# Tuning a minibinder against 3-dehydroquinate dehydratase

The target, 3-dehydroquinate dehydratase: MKAILLIHGPNLNLLGKRDAAHYGGATLEDIEALVKSESEQLGYAMKAFQSNHEGALIDFLQKESPNAAGIIINPGALTHYSYALHDAIADAGLPAVEVHLSDINSREDWRKISVIAPACVAQVRGKKEEGYREAVGMLHSHLSKKT

The starting binder, 86 residues long: QYEYDLNDEEDLQFAEASARNFREIMESEPRNSKDYRDLDEVTRVFERALARYARAGGPGAGPSASRLSPRESEVVAEKAYDYLDF

Backbone model:
């Protein structure tokens, strides 16, 4: 059983603890439970990892990607400048969905730009924790397409 | 409003990660923009708090060295969350 890799960037370990007005009340544990349940219903394992360090996220991708089916990632602040994370996702050779809880791309400035998005097959924004449920469905749909 | 204490490992990690990431984001902002000024202000709050904490010996420092002031915590609450990009 191959895993969906659920990856959380900097500061996402504090989701729901200090930020309810900005991002809702869901914690990272709530999101991980949601994604685990959805993935298992579709026949995937799930493996989650959070780090505040770019290199640790890259190391996790490299270690786990050979046995994985796909990637769901919220890169946090790395979204806007981490070309290294972009390359690590692209090099994994797996379908990836980028998720953001809020709609960071409605703006005309740097915040609308994701350097991660070109390595991903989709991006889901502004749907809070339900964006992660959608991401699992998008990965499954992508993986279910056969020759 | 949450009042931050760097003796709390999660608050310490938040301050360290935010200072690093916001400094990176700031590098691409025009120096006369509102985003530059807001990022500069909140980043300096974190950097000064971390320096104060380190000078007091870090973990186990007394509350005056480990806690963000109410004013510092207010700056974090008002400005930091717009730039976390969750």
């Amino acid at each position: 059983m191959k895993a969906i890799l659920l990856i959380h960037g900097p500061n996402l370990n504090l989701l729901g603890k200090r930020d309810a007005a900005h991002y809702g009340g869901a914690t990272l544990e709530d999101i991980e439970a949601l994604v685990k349940s959805e993935s298992e219903q579709l026949g995937y394992a799930m493996k989650a990892f959070q780090s505040n360090h770019e290199g640790a996220l890259i190391d996790f991708l490299q270690k786990e990607s050979p046995n994985a089916a796909g990637i769901i990632i919220n890169p946090g602040a790395l979204t806007h400048y981490s070309y290294a994370l972009h390359d690590a996702i692209a090099d994994a050779g797996l379908p990836a969905v980028e998720v953001h809880l809020s709609d960071i791309n409605s703006r005309e400035d740097w915040r609308k730009i994701s350097v991660i998005a070109p390595a991903c097959v989709a991006q889901v924004r502004g749907k809070k924790e339900e964006g992660y449920r959608e991401a699992v469905g998008m990965l499954h749909s992508h993986l279910s397409k056969k020759t | 409003q949450y009042e931050y204490d760097l003796n709390d490992e999660e608050d310490l990690q938040f301050a360290e990660a935010s200072a690093r990431n916001f400094r990176e984001i700031m590098e691409s902002e025009p120096r006369n923009s509102k985003d530059y000024r807001d990022l500069d202000e909140v980043t300096r709050v974190f950097e000064r708090a971390l320096a104060r904490y380190a000078r007091a010996g870090g973990p186990g420092a007394g509350p005056s060295a480990s806690r963000l002031s109410p004013r510092e915590s207010e700056v974090v609450a008002e400005k930091a969350y717009d730039y976390l990009d969750f």

One rim of the target site carries the positive charges of Lys17 and Arg18, and another carries Trp110 and Arg111. The binder lays its first helix past target Leu14, Asn11, Asn52 and Tyr81, while its third helix and tail reach toward target Tyr23, His80 and His100. The starting binder also has a Tyr81 of its own.

All structures and effects on binding here are a model's plausible estimates, and none has been measured. Each step mutates the current lead, meaning the best binder so far, and is judged against it.

## The rims at target Arg18 and Trp110

Is the predicted effect of Y81W on affinity enhancing, neutral or detrimental? Strongly enhancing, and this variant becomes the current lead. In the binder's third helix, Tyr81 rests against target Arg18, Asp19 and His22 and hydrogen-bonds to the Arg18 backbone. Tryptophan gives up that bond but extends the packing to target Tyr23, and binder Asp8 gains a salt bridge to Arg18. The broader ring or the new bridge may help, at least in this sequence background.

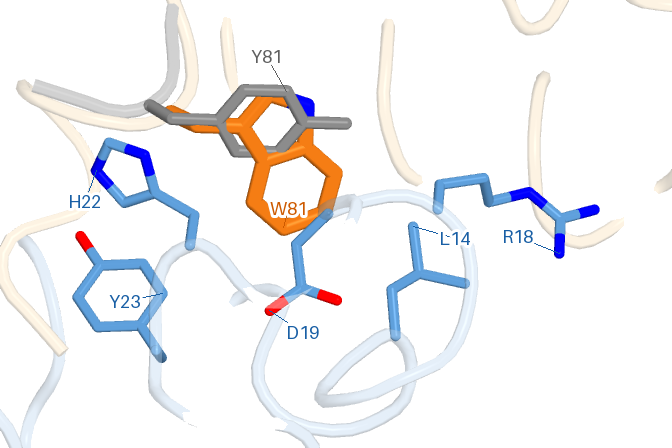
Y81W beside target Leu14, Arg18, Asp19, His22 and Tyr23, with the old side chain gray, the new one orange and target residues blue. Only one of the repeated predictions is pictured each time, with dashes for its possible hydrogen bonds; the text counts only contacts that most of the models share.

Would ordering D11M with Q13K give you a better binder? No, a much worse one is predicted, and the model cannot place it reliably on the target. Both positions are in the first helix, where Asp11 forms a salt bridge with target Arg18 and Gln13 only grazes the target. Removing an acid and adding a base near a positive rim is plausibly unfavorable, though neither mutation is tested alone.

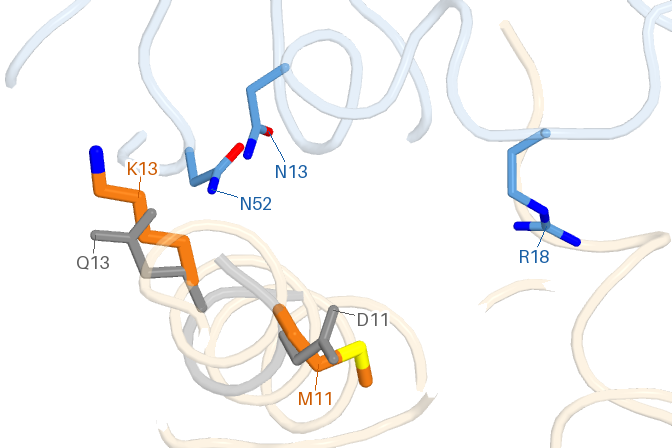
Q13K and D11M with target Asn13, Arg18 and Asn52.

With E29V and A77N, is binding tightened or loosened? Tightened, by the look of the prediction, and both join Y81W in the current lead. Binder Glu29, in a loop, hydrogen-bonds to target Trp110 but sits near the like charge of target Glu108. Valine loses the bond and keeps contact with the ring, probably easing the repulsion. Position 77, in the third helix, makes no consistent target contact before or after, but its share of the gain cannot be separated.

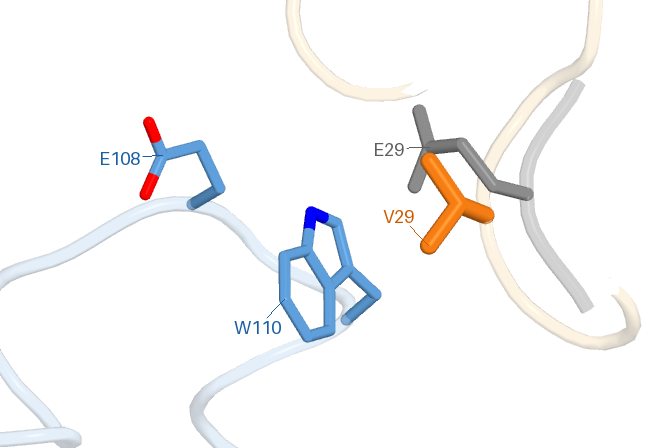
E29V with target Glu108 and Trp110.

## The binder's first helix and C-terminal acids

Does binding rise after F14R? No, it is predicted to fall sharply. Phe14, in the first helix, lies against target Asn11 and Leu14, whereas the arginine variant finds no dependable binding position. A flexible, charged chain is probably a poor substitute for a flat, nonpolar ring against that leucine.

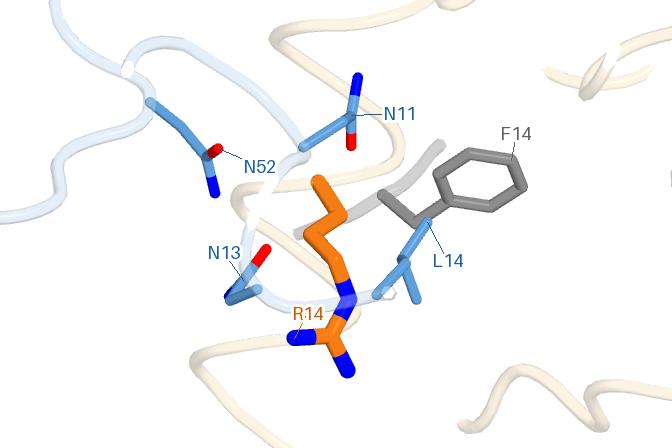
F14R with target Asn11, Asn13, Leu14 and Asn52.

Does N21W with D85V make a better, worse or equivalent binder? A far worse one, as modelled. In the first helix, Trp21 still hydrogen-bonds to target Tyr81 and touches more of its surroundings than asparagine does. In the tail, Val85 loses the aspartate's hydrogen bond to target His80, its salt bridge to Arg111 and its backbone bonds to Tyr23 and His100. The cost could come from that lost polar network, from bulk at position 21, or from both.

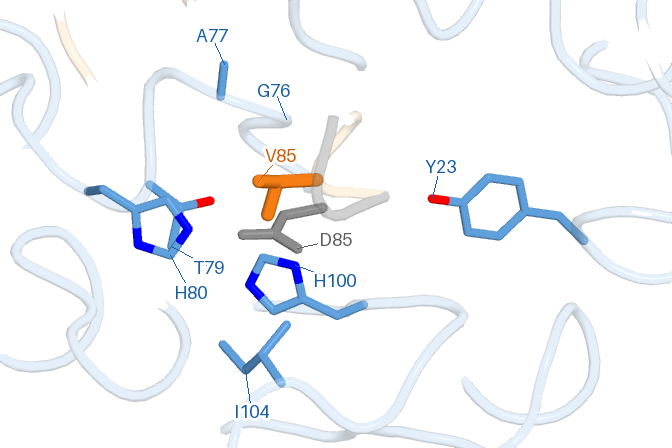
D85V with target Tyr23, Gly76, His80, His100 and Ile104.

Would D11I with D82I hurt the binder's grip? Yes, it is expected to weaken binding greatly. Ile11 loses the salt bridge to target Arg18, and the bridges from binder Asp8 and Glu10 to that arginine go too. In the third helix, Ile82 keeps a backbone bond to target Arg111 but loses the aspartate's bridges to Arg107 and Arg111. Removing charge partners from both rims is the likely cause.

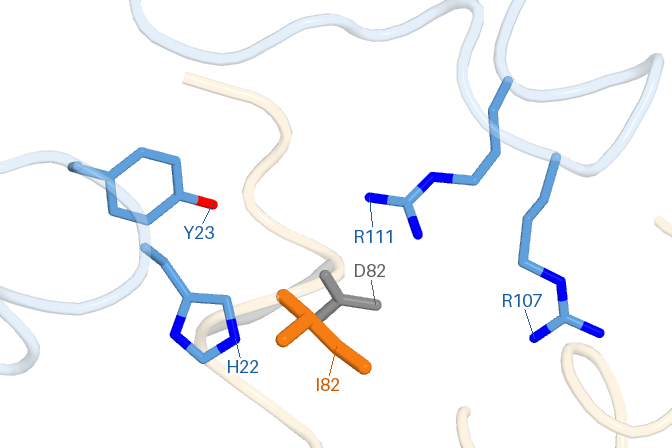
D82I with target His22, Tyr23, Arg107 and Arg111.

## Around target Tyr23, Trp110 and Tyr81

Is E10L with F86Y enhancing, neutral or detrimental? Neutral in the prediction, so neither mutation is kept. In the first helix, Leu10 trades salt bridges with target Lys17 and Arg18 for packing against them. At the binder's tip, Tyr86 keeps the phenylalanine's contacts with target Asn11, Leu12, Leu15 and Tyr23 and adds a hydrogen bond to the Asn11 backbone. Both mutations may be tolerated, or their effects may cancel.

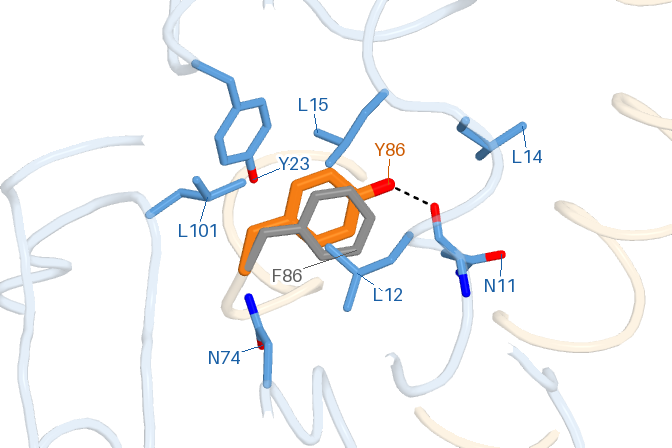
F86Y with target Asn11, Leu12, Leu15, Tyr23, Asn74 and Leu101.

Would ordering Y83W get you a better binder than the current lead? No, the model expects a worse one. Either ring at this third-helix position leans on target Trp110 and Arg111. With tryptophan, however, binder Asp85 loses contact with target Ile104, and binder Phe86 loses a backbone bond to target Ser102. The larger ring may nudge the tail out of place.

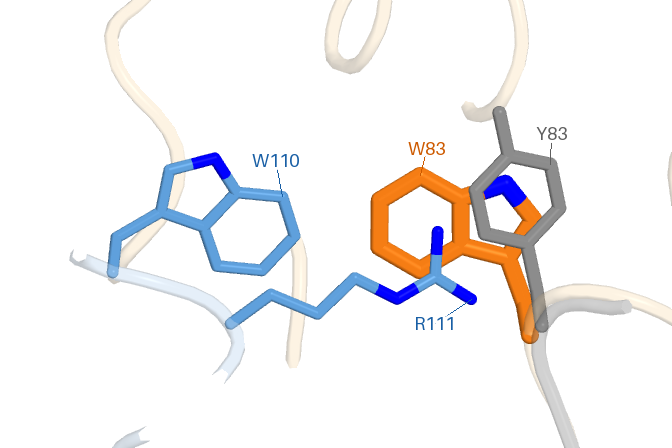
Y83W with target Trp110 and Arg111.

Do E24G and D82F tighten or loosen binding? They loosen it, going by the prediction. Glu24, in the first helix, rests on target Tyr81, which glycine hardly reaches, and glycine also tends to destabilize helices. Binder Phe82 lies against target Arg111 but cannot form the aspartate's salt bridges. Either loss could contribute.

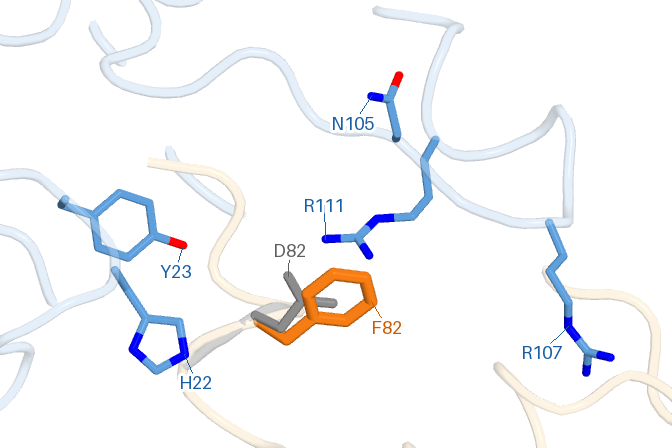
D82F with target His22, Tyr23, Asn105, Arg107 and Arg111.

Does affinity go up after N21R? No, computed affinity drops steeply. Binder Asn21 fits against target Ala77 and hydrogen-bonds to target Tyr81, while arginine retains only packing against that tyrosine. Neighboring binder Arg20 also loses its bond to the backbone of target Asn52. This spot seems to suit a compact, neutral polar side chain.

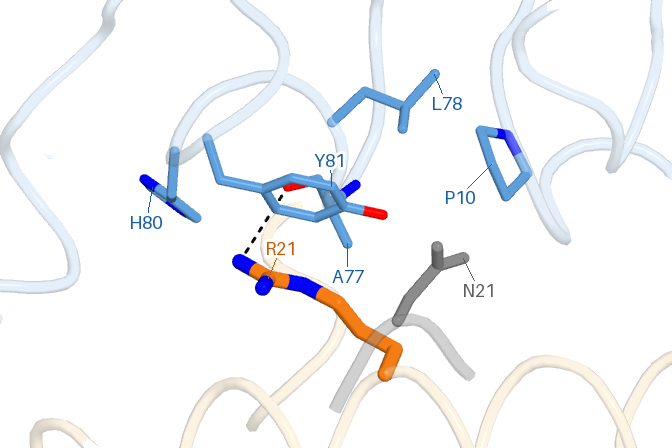
N21R with target Pro10, Ala77, Leu78, His80 and Tyr81.

How does P30V with F86Y rate: better, worse or equivalent? Far worse in the model, which settles on no trustworthy complex. Binder Pro30 only brushes target Trp110, so its contacts explain little. Since F86Y is tolerated alongside E10L, suspicion falls on losing a proline that may shape its loop, but P30V is not tested alone.

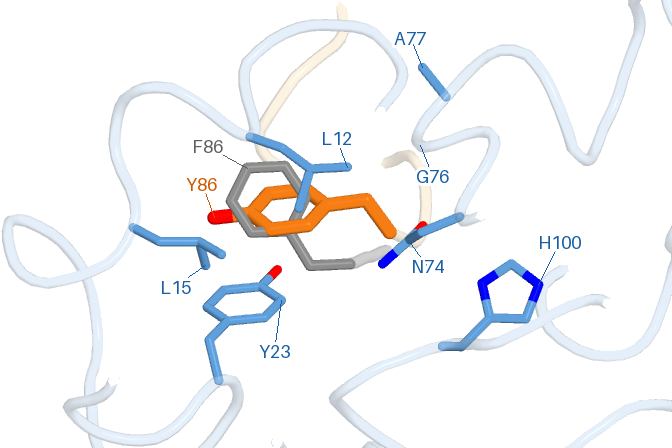
F86Y with target Leu12, Leu15, Tyr23, Asn74 and His100.

## Along target Asn11, Leu14 and Arg18

Would D8L hurt the binder's hold on the target? Yes, predicted binding weakens severely. Asp8, in the loop before the first helix, pairs with target Arg18, and the leucine variant cannot be positioned with any certainty. The starting design forms a modelled complex without that bridge, so the aspartate may also support the binder's local structure.

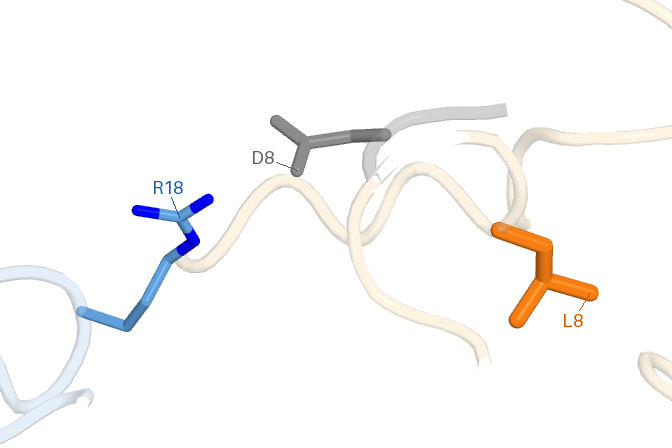
D8L near target Arg18, with the variant laid onto the earlier design's pose.

Should F14V be classed as enhancing, neutral or detrimental? Strongly detrimental to modelled affinity. Binder Val14 still touches target Leu14 but no longer reaches Asn11, and some contacts at the binder's C-terminal end slip as well. Taken with F14R, this suggests that being nonpolar is not enough here and that the ring's size and shape matter.

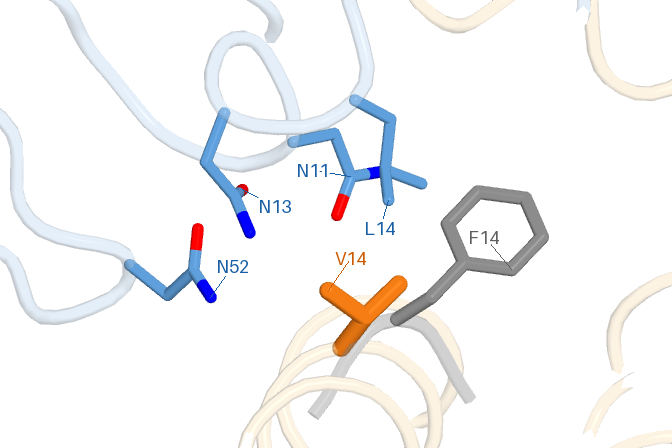
F14V with target Asn11, Asn13, Leu14 and Asn52.

Would S18P be a better binder to order? No, it is predicted to be far worse. Binder Ser18 hydrogen-bonds to target Asn11 from within the first helix, and with proline no convincing bound arrangement emerges. Proline lacks both the hydroxyl and the backbone NH, so it probably removes the bond and distorts the helix together.

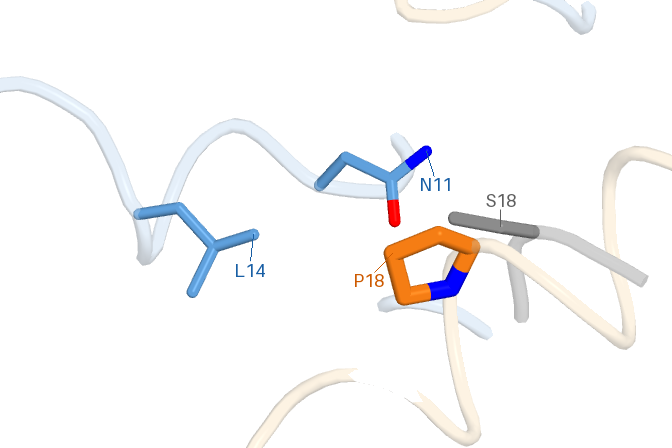
S18P with target Asn11 and Leu14.

## Around the binder's third helix and tail

With S18N and D85K, is binding tighter or looser? Much looser, according to the model. Binder Asn18 preserves a hydrogen bond to target Asn11, although binder Phe14 loses its contact there. Binder Lys85 still bonds to target His80 but puts a positive charge beside target Arg111 in place of a salt bridge. The charge reversal is a plausible cause, though S18N may contribute.

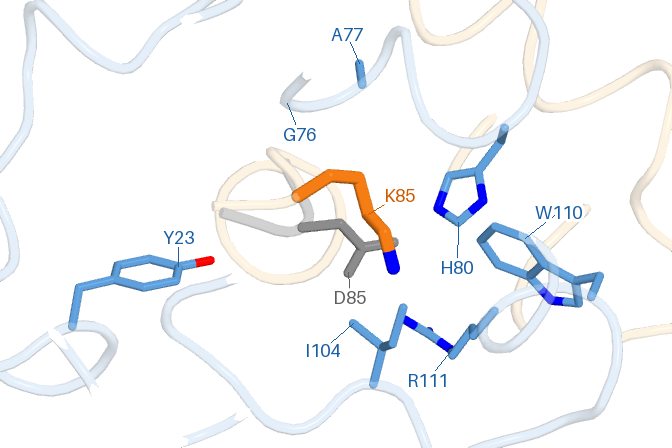
D85K with target Gly76, Ala77, His80, Ile104 and Arg111.

Does binding rise with F86R? No, the prediction shows a large fall. Binder Arg86 leaves the pocket formed by target Asn11, Leu12, Leu15 and Tyr23 and moves toward His80, near the like charge of Arg111. Backbone bonds from binder Leu84 and Asp85 are lost too. The largely nonpolar pocket appears to reject the charge, rearranging the tail.

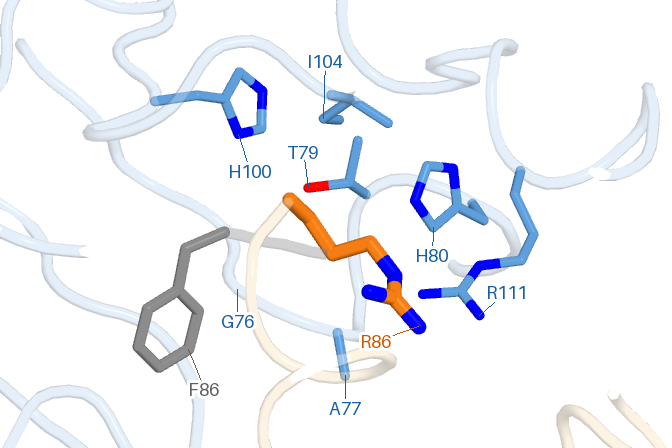
F86R with target Gly76, Ala77, His80, His100 and Arg111, with the old binder laid onto the new pose.

Does W81Y give a better, worse or equivalent binder? An equivalent one, as computed, so the current lead keeps tryptophan. Tyrosine retains contact with target Arg18, Asp19 and His22 and hydrogen-bonds to Arg18, while the bridge from binder Asp8 disappears. The contacts do not explain why undoing Y81W costs so little after its large initial gain. Its benefit may depend on the rest of the sequence, or the predictions may simply vary.

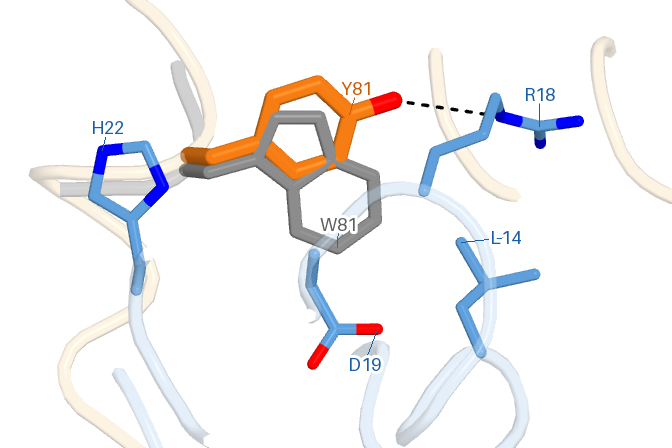
W81Y with target Leu14, Arg18, Asp19 and His22.

## The whole interface

The best design overall carries Y81W, E29V and A77N. Its interface is modelled with confidence, and it is predicted to bind far better than the start.

Its sequence: QYEYDLNDEEDLQFAEASARNFREIMESVPRNSKDYRDLDEVTRVFERALARYARAGGPGAGPSASRLSPRESEVVNEKAWDYLDF

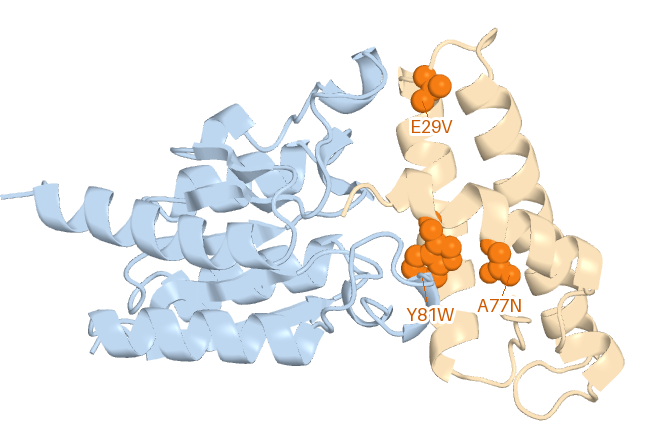
The final complex, with the target pale blue, the binder pale orange and the side chains that differ from the start as orange spheres.

The predictions favor acids facing the target's arginines: binder Asp8 and Asp11 toward target Arg18, and binder Asp82 and Asp85 toward the rim at target Arg111. Of these, only Asp8 is tested alone. Binder Glu10 appears more replaceable, and near target Glu108 and Trp110 an uncharged Val29 is favored, at least together with Asn77.

They also favor well-fitted rings on the binder: Phe14 against target Asn11 and Leu14, Tyr83 against target Trp110 and Arg111, and Phe86, or possibly tyrosine, in the pocket by target Leu12 and Leu15. Binder position 81 accepts tryptophan or tyrosine in the final background. Small polar side chains at binder Ser18 and Asn21 supply hydrogen bonds to target Asn11 and Tyr81, respectively.

For predicted affinity, avoid arginine at binder positions 14, 21 and 86, valine at 14, tryptophan at 83 and proline at 18. The paired mutations further suggest keeping Pro30 and preserving the negative charge at 11, 82 and 85.